# Reading a binder's interface, one substitution at a time

The target is a bacterial restriction endonuclease, an enzyme that cuts DNA; the chain shown may be only one domain of it.

Target: MLERIKTLPGFPQKINYLRKIDPFVFEELLLEGFEAHGFRTIRNKRYTGDGGIDGQVIIGKYRYLIQAKRYRGHIALQHVQEFEKLLKRHNCRGLFCHTGKTGAGSKSVSIASERMEIISGQRLIDLLTPGSSFTIATAPQTMMALLNKSNFC

The binder is a small protein of two helices joined by a very acidic loop.

Starting design: MLSKKEKKIAKKILKILFGIITFIYQKEQMITWMIQEDDVYDDDDDDDDDDDDDDKKNKKLKKIYKEILKILFKIRMKLMKLYKKIKKLLQ

Structure prediction before any mutation:
């Protein structure tokens, strides 16, 4: 599944492919992407009954709930706000992964959030490209290296 | 040289500073990625975009977040300098 994305020539073709595949295929592709980057995934629902959680991933010592949405245009601010509320209610972290454009309101919610990150654009493609560089802002470790550099000034 | 009590206080301060510095850096990363998302879409979305008002809001937001990044970077640099000074006292 991930190898199909790698064969496409650029971002427009890759994102358009993701917008056209079956939603459940997209969800599975995300989990494969995390696994290819060395993260453990969980496919069972644990925190919601039927609603909107498409899997989980372990990054560092933290568990992240995954929501996957396919869009062609701007994502709905309401969906981002609902996911933030769900994460607060369950005291969980989360990743909102989408194929659309992140509007100004949704960017503000994501940047202000202590629990949620939005994965979109080139970051989404990097997640689905084994061997590429992919990071999460809330994952540990990078800051200690910066603080220990002797020639940083 | 610092006393045993003074070293204990300094270690607590370093832990707090590390947390604040890490939080600021995480926000810098998140803002940078949101700015970069606009760059990958600018050429592809003009054809069928009914949300021109959102595009104007995104451009305005981009300018604001670039200024916020400058402020966050300055604050983080000052905090990192303080962190290193205190850590040197423990050596």
């Amino acid at each position: 599944m991930l190898e199909r994305i790698k064969t496409l020539p650029g971002f427009p073709q890759k994102i358009n492919y993701l917008r056209k595949i079956d939603p459940f295929v997209f969800e599975e592709l995300l989990l494969e992407g995390f696994e290819a980057h060395g993260f453990r995934t969980i496919r069972n629902k644990r925190y919601t009954g039927d609603g909107g959680i498409d899997g989980q991933v372990i990054i560092g010592k933290y568990r992240y709930l995954i929501q996957a949405k396919r869009y062609r245009g701007h994502i709905a601010l309401q969906h981002v706000q609902e996911f933030e509320k769900l994460l607060k209610r369950h005291n969980c972290r989360g990743l909102f992964c989408h194929t659309g454009k992140t509007g100004a309101g949704s960017k503000s919610v994501s940047i202000a959030s202590e629990r949620m990150e939005i994965i979109s654009g080139q970051r989404l493609i990097d997640l689905l490209t084994p061997g590429s560089s992919f990071t999460i802002a809330t994952a540990p470790q990078t800051m200690m290296a910066l603080l220990n550099k002797s020639n940083f000034c | 040289m610092l006393s045993k009590k003074e070293k204990k206080i300094a270690k607590k301060i370093l832990k707090i500073l590390f947390g604040i510095i890490t939080f600021i850096y995480q926000k810098e990363q998140m803002i940078t990625w949101m700015i970069q998302e606009d760059d990958v879409y600018d050429d592809d979305d003009d054809d069928d975009d009914d949300d021109d008002d959102d595009d104007k809001k995104n451009k305005k937001l981009k300018k604001i977040y670039k200024e916020i990044l400058k402020i966050l970077f300055k604050i983080r640099m000052k905090l990192m300098k303080l962190y290193k000074k205190i850590k040197k006292l423990l050596q």

Structures and binding outcomes here are all computed; nothing has been measured.

In the starting model, helix 1 lies along the target's 110–118 stretch and reaches Ala137 and Met143. Its far end, with Tyr41, meets the target's Phe11, Arg19 and Lys101. Loop acids face Lys101 and His74, and helix 2 runs from Ala104 towards Leu147 and Phe152. Each step below alters the parent sequence, the best design so far.

## Step 1: Trp33Phe/Asp45Gln

Q: I hope you don't mind my asking, but does Trp33Phe/Asp45Gln reduce how well the binder holds onto the target?

A: Yes, the predicted hold is greatly reduced, and the parent sequence stays. In helix 1, Trp33 lies against the target's Arg123, Ile136 and Ala137; in the loop, Asp45 forms a salt bridge with its Lys101. With both changed, the model finds no reliable placement. Neutral glutamine cannot keep the salt bridge, which may contribute, but the two effects can't be separated.

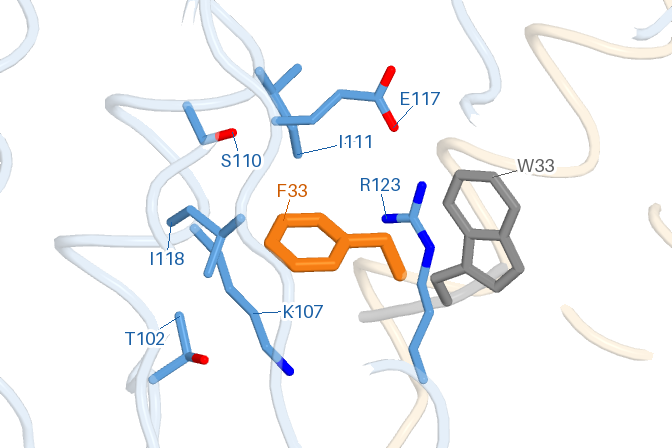
Trp33Phe, old side chain gray and new one orange, with target residues including Arg123, Ile111 and Ile118 in blue. Here and below, any dashes link polar atoms that lie close in one sampled model; the text counts only contacts that most of the models share.

## Step 2: Lys27Ile/Trp33Gln/Tyr83Leu

Q: Is the Lys27Ile/Trp33Gln/Tyr83Leu variant an improvement over the parent sequence for binding the target?

A: No, it's a large step backward by prediction, and it is dropped. Lys27 hydrogen-bonds to the target's backbone at Ile111 and Ser113, Trp33 covers Arg123, Ile136 and Ala137, and Tyr83 in helix 2 touches Leu147. No dependable pose remains. Isoleucine's side chain cannot hydrogen-bond, a plausible part of the loss.

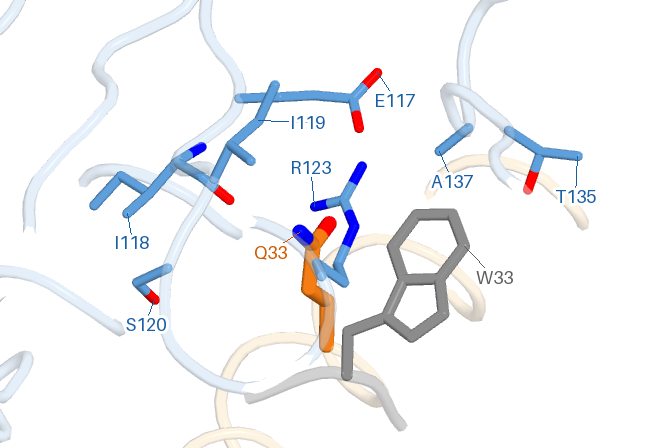
Trp33Gln, with the variant laid onto the earlier design's pose, near the target's Arg123, Thr135 and Ala137.

## Step 3: Ile21Trp/Gln26Asp

Q: After Ile21Trp/Gln26Asp, how well does this binder bind?

A: Probably far less well than before, so the parent sequence is kept. Both residues sit in helix 1: Ile21 against the target's Met143, Gln26 against Ala137 and Thr138. The variant's placement is uncertain, leaving no new contacts to read. Tryptophan is much bulkier than isoleucine and may not fit, though the aspartate could matter as much.

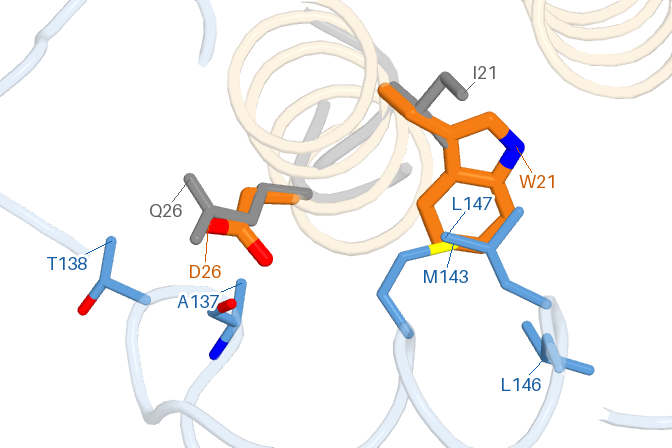
Ile21Trp and Gln26Asp, with the variant laid onto the earlier design's pose, near the target's Ala137, Thr138 and Met143.

## Step 4: Met34Glu/Tyr41Trp/Lys84Ile

Q: Would Met34Glu/Tyr41Trp/Lys84Ile be considered an affinity-maturing change?

A: No, it is predicted to erode affinity, and it is not carried forward. In helix 1, Glu34 keeps the target's Lys107 and Ile111 but loses Thr102 and Ile118. Trp41 still covers Phe11 and Lys101 and adds Ile15, yet gives up Tyr41's hydrogen bonds to Arg19 and to the backbone of Thr99 and Gly100. In helix 2, residue 84 swaps Leu147 for Phe152. Tryptophan lacks tyrosine's hydroxyl, which may explain the lost bonds.

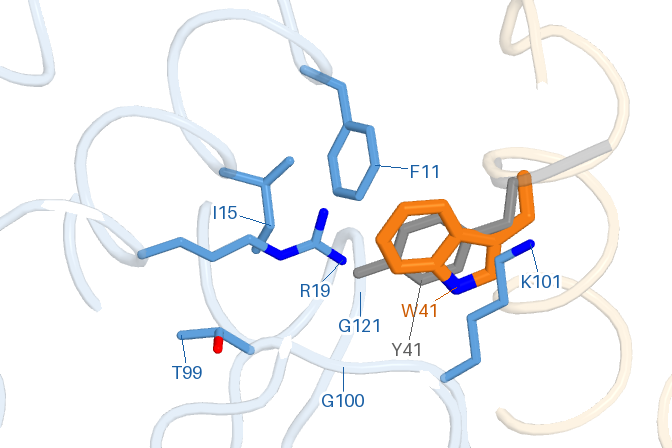
Tyr41Trp beside the target's Phe11, Ile15, Arg19 and Lys101.

## Step 5: Thr22Ile/Lys57Leu

Q: Would you expect Thr22Ile/Lys57Leu to loosen this binder's hold on the target?

A: No, the predicted hold is about unchanged, and the parent sequence remains. Thr22 in helix 1 has only a marginal contact with the target's Met143; Ile22 rests on Leu146. In helix 2, Leu57 gains firmer contact with Ala104. Larger greasy side chains plausibly add these contacts, but Tyr41 loses its hydrogen bonds to Arg19 and the Thr99 backbone, and Met34 loses Thr102.

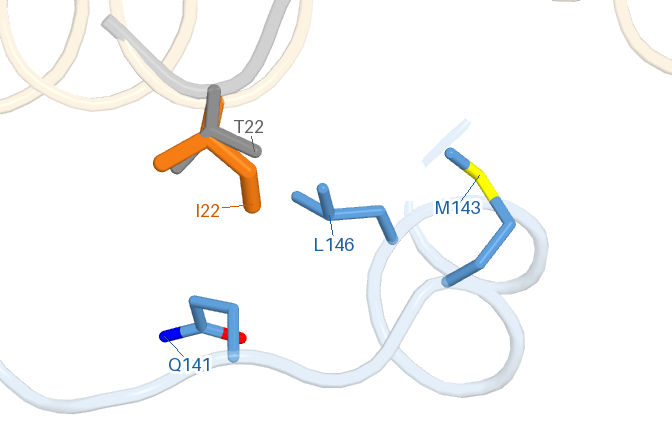
Thr22Ile beside the target's Gln141, Met143 and Leu146.

## Step 6: Phe23Trp/Val40Leu

Q: I'd be much obliged if you could tell me whether Phe23Trp/Val40Leu improves the affinity of this binder for the target.

A: Yes, predicted affinity improves, and this becomes the parent sequence. Phe23, in helix 1, has no steady contact; Trp23 hydrogen-bonds to the target's Glu114. Further along, Val40 touches only Phe11, while Leu40 also reaches Gly121 and Gln122, as its larger side chain might allow. Lys27 gains a salt bridge with Glu114, although Tyr41 loses two backbone hydrogen bonds. The pair shares the credit.

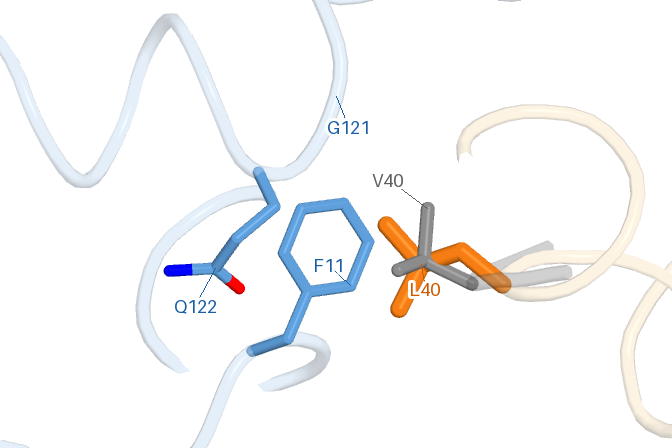
Val40Leu beside the target's Phe11, Gly121 and Gln122.

## Step 7: Lys27Gln/Ile31Leu/Tyr41Glu

Q: I hope you don't mind my asking, but does Lys27Gln/Ile31Leu/Tyr41Glu reduce how well the binder holds onto the target?

A: Yes, the modelled hold is sharply reduced, and the set is discarded. All three positions are in helix 1. Lys27 bonds to the target's Ile111 and Ser113 backbone and pairs with Glu114; Ile31 meets Ile111; Tyr41 covers Phe11 and Lys101 and bonds to Arg19. The variant has no trustworthy pose. Glutamine carries no charge to pair with Glu114, one possible factor among three.

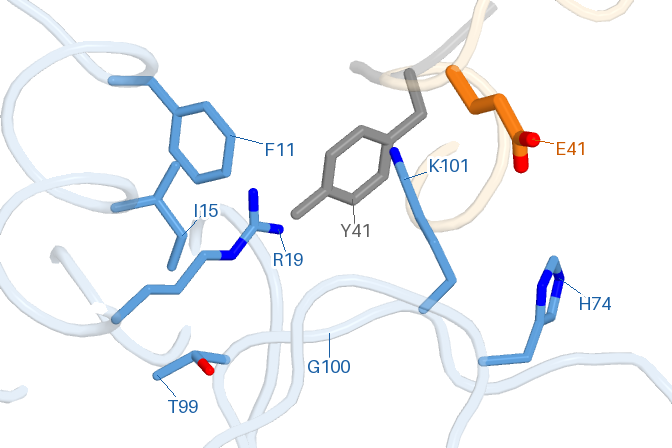
Tyr41Glu beside the target's Phe11, Arg19 and Lys101.

## Step 8: Leu40Ser/Leu61Ile

Q: Is the Leu40Ser/Leu61Ile variant an improvement over the parent sequence for binding the target?

A: No, it's predicted to be a large step backward, and the parent sequence stays. Ser40 keeps the target's Phe11 but loses Gly121 and Gln122, consistent with its small, polar side chain. In helix 2, Ile61 keeps Ala104 but loses Lys107, and neighboring Asn58 loses its hydrogen bonds to Lys107 and the Ala104 backbone. Tyr41 regains one to Gly100's backbone.

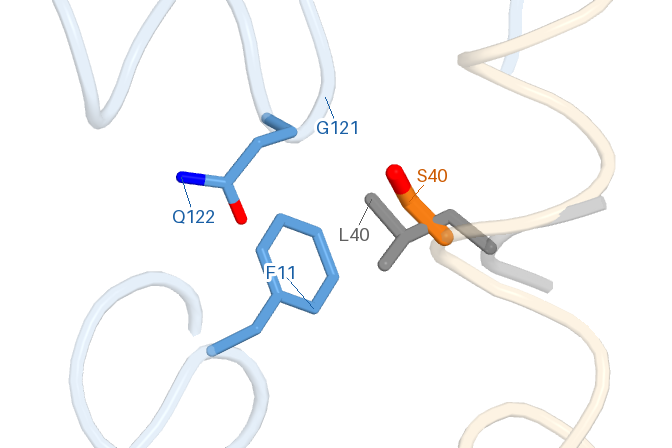
Leu40Ser beside the target's Phe11, Gly121 and Gln122.

## Step 9: Tyr25Phe/Trp33Gln

Q: After Tyr25Phe/Trp33Gln, how well does this binder bind?

A: Probably far less well than before, so neither substitution is kept. In helix 1, Tyr25 lies on the target's Met143 and Trp33 on Arg123 and Ala137. The model cannot place the variant with confidence. Glutamine lacks tryptophan's broad aromatic surface, which may be the heavier loss, since phenylalanine at 25 stays aromatic; the pair does not prove it.

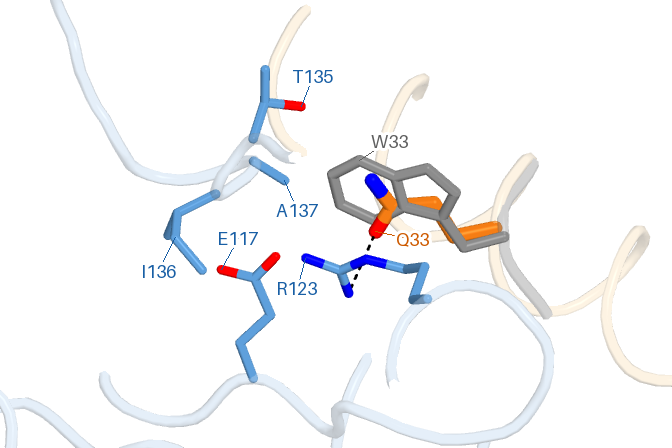
Trp33Gln beside the target's Arg123, Ile136 and Ala137.

## Step 10: Met30Lys/Arg76His

Q: Would Met30Lys/Arg76His be considered an affinity-maturing change?

A: Yes, it is predicted to mature affinity, and it becomes the parent sequence. Met30, in helix 1, rests on the target's Ile111. Lys30 keeps that contact, adds Ser110, Glu117 and Ala137, and hydrogen-bonds to the backbone of Ser110, Ser113 and Met116, which methionine's side chain is poorly suited to do. In helix 2, His76 gains a bond to Leu146's backbone where Arg76 had no steady contact.

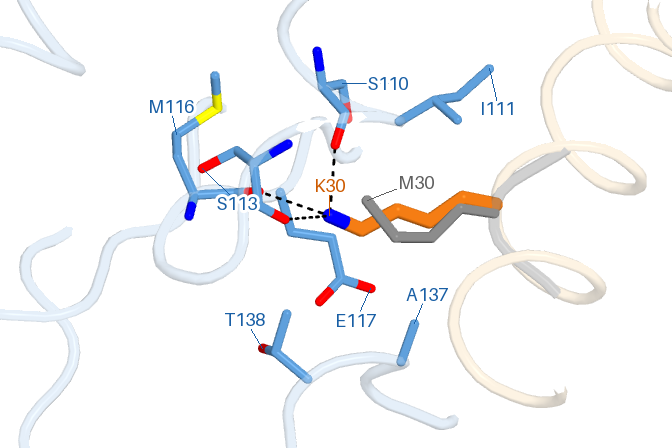
Met30Lys beside the target's Ser110, Ser113, Met116 and Glu117.

## Step 11: Thr22Glu/Trp33Asn

Q: Would you expect Thr22Glu/Trp33Asn to loosen this binder's hold on the target?

A: Yes, the prediction is that it loosens greatly, and the parent sequence is retained. Thr22 touches the target's Gln141, while Trp33 covers Arg123 and Ala137. In the variant the binder sits differently: Glu22 pairs with Arg4, and Asn33 has no steady partner. Small, polar asparagine cannot replace tryptophan's surface, a likely but unisolated contributor.

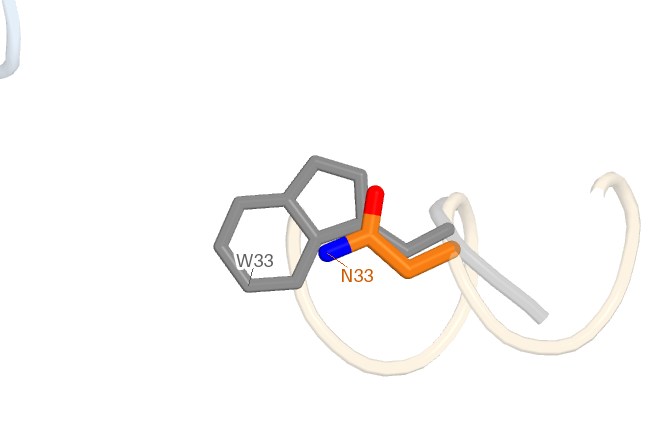
Trp33Asn, with the old binder laid onto the new pose; no target residue is close enough to be drawn.

## Step 12: Glu28Pro/Asn58Leu/Phe73Asn

Q: I'd be much obliged if you could tell me whether Glu28Pro/Asn58Leu/Phe73Asn improves the affinity of this binder for the target.

A: No, predicted affinity drops a great deal, and the set is rejected. Residue 28, in helix 1, has no steady contact before or after. In helix 2, Asn58 bonds to the target's Lys107 and the Ala104 backbone; Leu58, unable to hydrogen-bond through its side chain, only grazes them. Phe73's contacts with Lys149 and Cys153 also fade. Which change costs most is unknown.

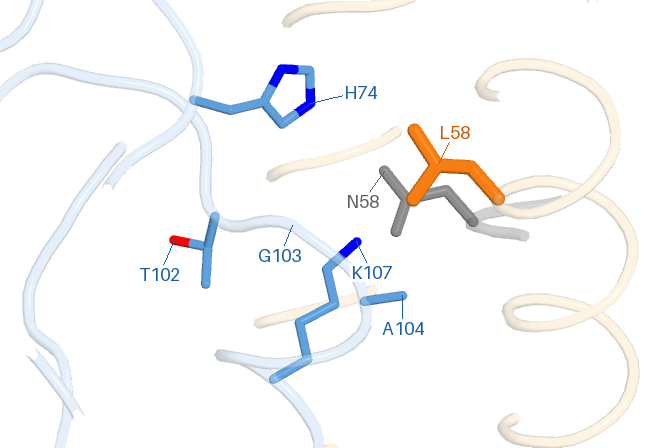
Asn58Leu beside the target's Gly103, Ala104 and Lys107.

## Step 13: Gly19Ala/Asp44Tyr/Tyr65Leu

Q: I hope you don't mind my asking, but does Gly19Ala/Asp44Tyr/Tyr65Leu reduce how well the binder holds onto the target?

A: No, the hold is predicted to become firmer, and this is the new parent sequence. In the loop, Asp44 barely meets the target's Lys101; Tyr44 covers Phe11 and Pro12 and hydrogen-bonds to Asn16. An aromatic ring with a hydroxyl plausibly suits that mixed patch. Residue 19 in helix 1 touches nothing steadily either way, and residue 65 in helix 2 stays on Ile111.

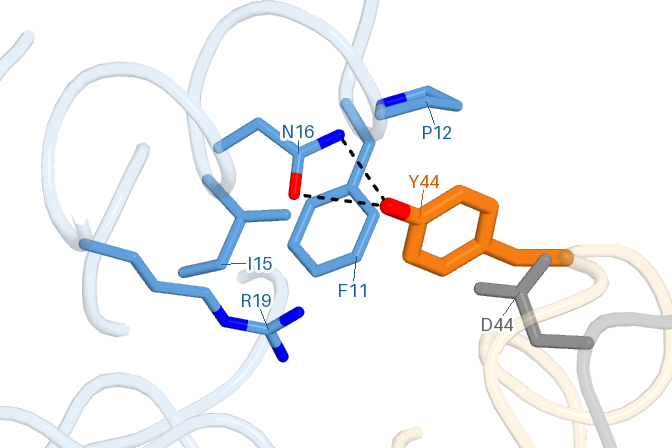
Asp44Tyr, with the old binder laid onto the new pose, near the target's Phe11, Pro12 and Asn16.

## Step 14: Met34His/Asp54Glu

Q: Is the Met34His/Asp54Glu variant an improvement over the parent sequence for binding the target?

A: Yes, a predicted improvement, and it is carried forward. In helix 1, His34 gives up the target's Thr102 and Ile118 but keeps Lys107, meets Ile111 and hydrogen-bonds to Ser110. At the start of helix 2, Glu54 keeps His74 and adds Gly103 and a bond to Ala104's backbone, perhaps because it is longer than aspartate. The two gains arrive together.

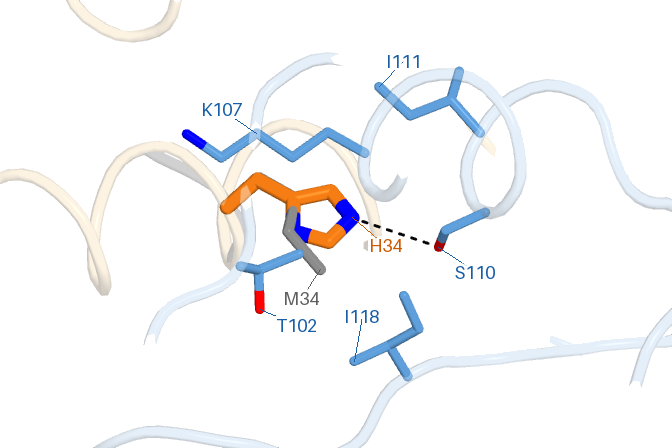
Met34His beside the target's Lys107, Ser110 and Ile111.

## Step 15: Gln29Phe/Glu37Ala/Leu61Asp

Q: After Gln29Phe/Glu37Ala/Leu61Asp, how well does this binder bind?

A: Probably less well than before, so the parent sequence stands. In helix 1, Phe29 keeps the target's Ala137 and adds Thr142. Glu37, however, bonds to Thr102, its backbone and Ser120, and alanine has no polar group to replace that. In helix 2, Asp61 keeps Ala104 and forms a salt bridge with Lys107. The lost bonds at 37 may outweigh these gains.

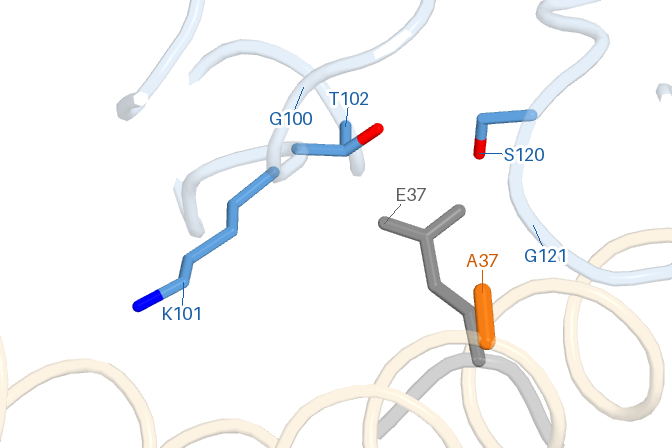
Glu37Ala beside the target's Thr102, Ser120 and Gly121.

## Step 16: Asp38Glu/Asp49Leu/Tyr83Trp

Q: Would Asp38Glu/Asp49Leu/Tyr83Trp be considered an affinity-maturing change?

A: No, predicted affinity stays about flat, and the parent sequence is unchanged. Glu38, in helix 1, keeps the salt bridge with the target's Lys107, as its matching charge allows. Loop residue Leu49 touches Arg72 and Gly73 but loses aspartate's bond to His74 and salt bridge with Lys101. Trp83, in helix 2, stays on Met143. The contacts don't show what offsets the loss at 49.

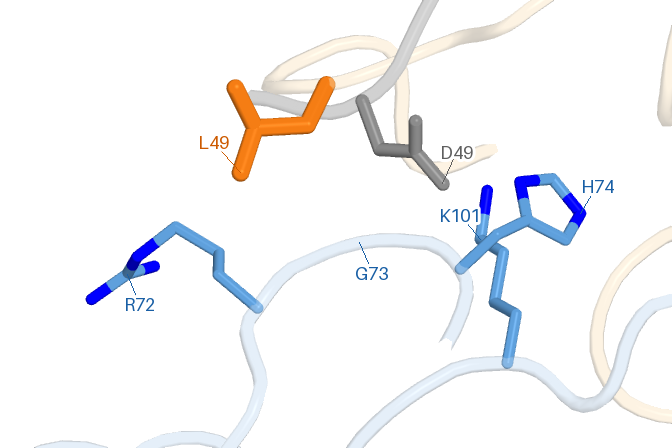
Asp49Leu beside the target's Arg72, Gly73, His74 and Lys101.

## Step 17: Glu37Lys/Tyr44Asp/Asn58Thr

Q: Would you expect Glu37Lys/Tyr44Asp/Asn58Thr to loosen this binder's hold on the target?

A: Yes, it is predicted to loosen it greatly, and nothing is carried forward. Glu37 bonds to the target's Thr102 and Ser120, Tyr44 covers Phe11 and Pro12 and bonds to Asn16, and Asn58 bonds to Lys107 and Ala104's backbone. No convincing pose survives. Aspartate lacks the aromatic ring that covers Phe11, one possible cause among three.

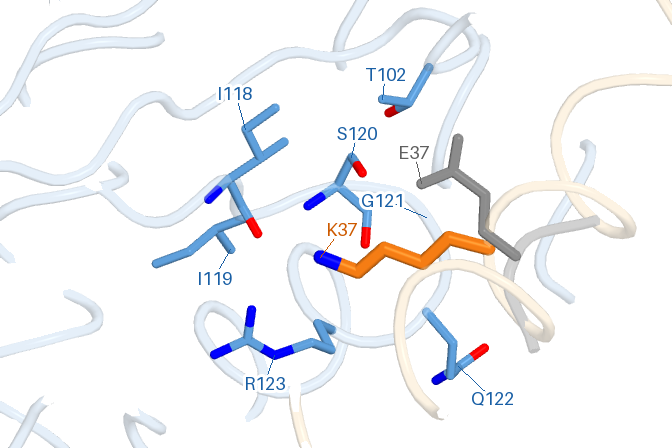
Glu37Lys, with the variant laid onto the earlier design's pose, near the target's Thr102, Ser120 and Gly121.

## Step 18: Asn58Gln/His76Leu

Q: I'd be much obliged if you could tell me whether Asn58Gln/His76Leu improves the affinity of this binder for the target.

A: No, predicted affinity drops, and the parent sequence is kept. Gln58 still meets the target's Gly103 and Lys107, but exchanges the bond to Ala104's backbone for ones to His74 and Thr102's backbone; its extra length may shift its reach. Glu54 loses Gly103. Position 76 has only marginal contacts either way, so the contacts don't fully explain the drop.

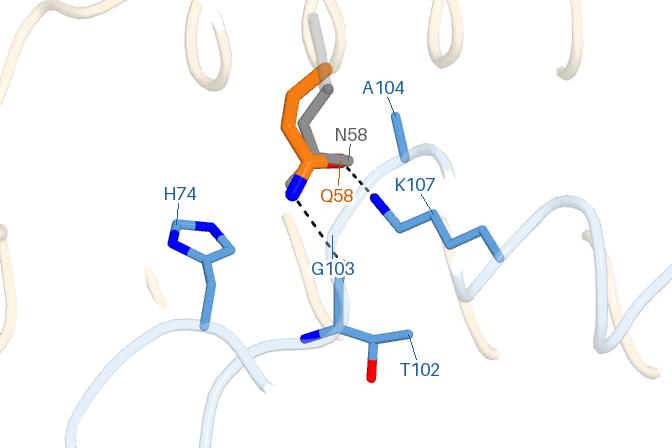
Asn58Gln beside the target's His74, Thr102, Ala104 and Lys107.

## The best design and what this target wants

The overall best is the sequence from Step 14, predicted to bind far better than the starting design.

Final design: MLSKKEKKIAKKILKILFAIITWIYQKEQKITWHIQEDDLYDDYDDDDDDDDDEDKKNKKLKKILKEILKILFKIHMKLMKLYKKIKKLLQ

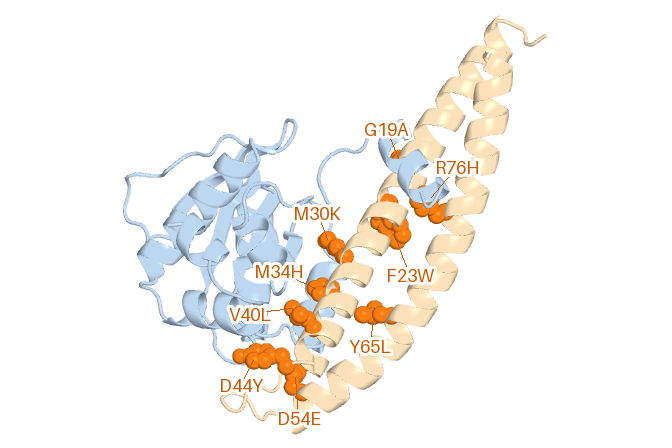
The whole final complex, target pale blue and binder pale orange, with side chains that differ from the start as orange spheres.

The predictions favor a helix 1 that mixes polar reach with greasy cover. Keep tryptophan at 33 against the target's Arg123 and Ala137: phenylalanine, glutamine and asparagine all appear in much weaker variants, though never alone. Lysines at 27 and 30 suit the exposed backbone around Ser110 to Met116, and 27 also pairs with Glu114. Glutamate at 37 suits Thr102 and Ser120; alanine and lysine there both come with losses. An acid at 38 answers Lys107, and histidine at 34 looks better than methionine or glutamate.

Around Phe11, the favored choices are leucine at 40 and tyrosine at 41 and 44. Avoid serine at 40 and an acid at 41 or 44. In helix 2, asparagine at 58 looks preferable to leucine, threonine or glutamine, with glutamate at 54 beside it. Position 49 seems more forgiving, since losing its acid comes with little predicted change.

Most substitutions were tried in company, so these are leanings, not isolated effects, and only experiments could show whether any design binds.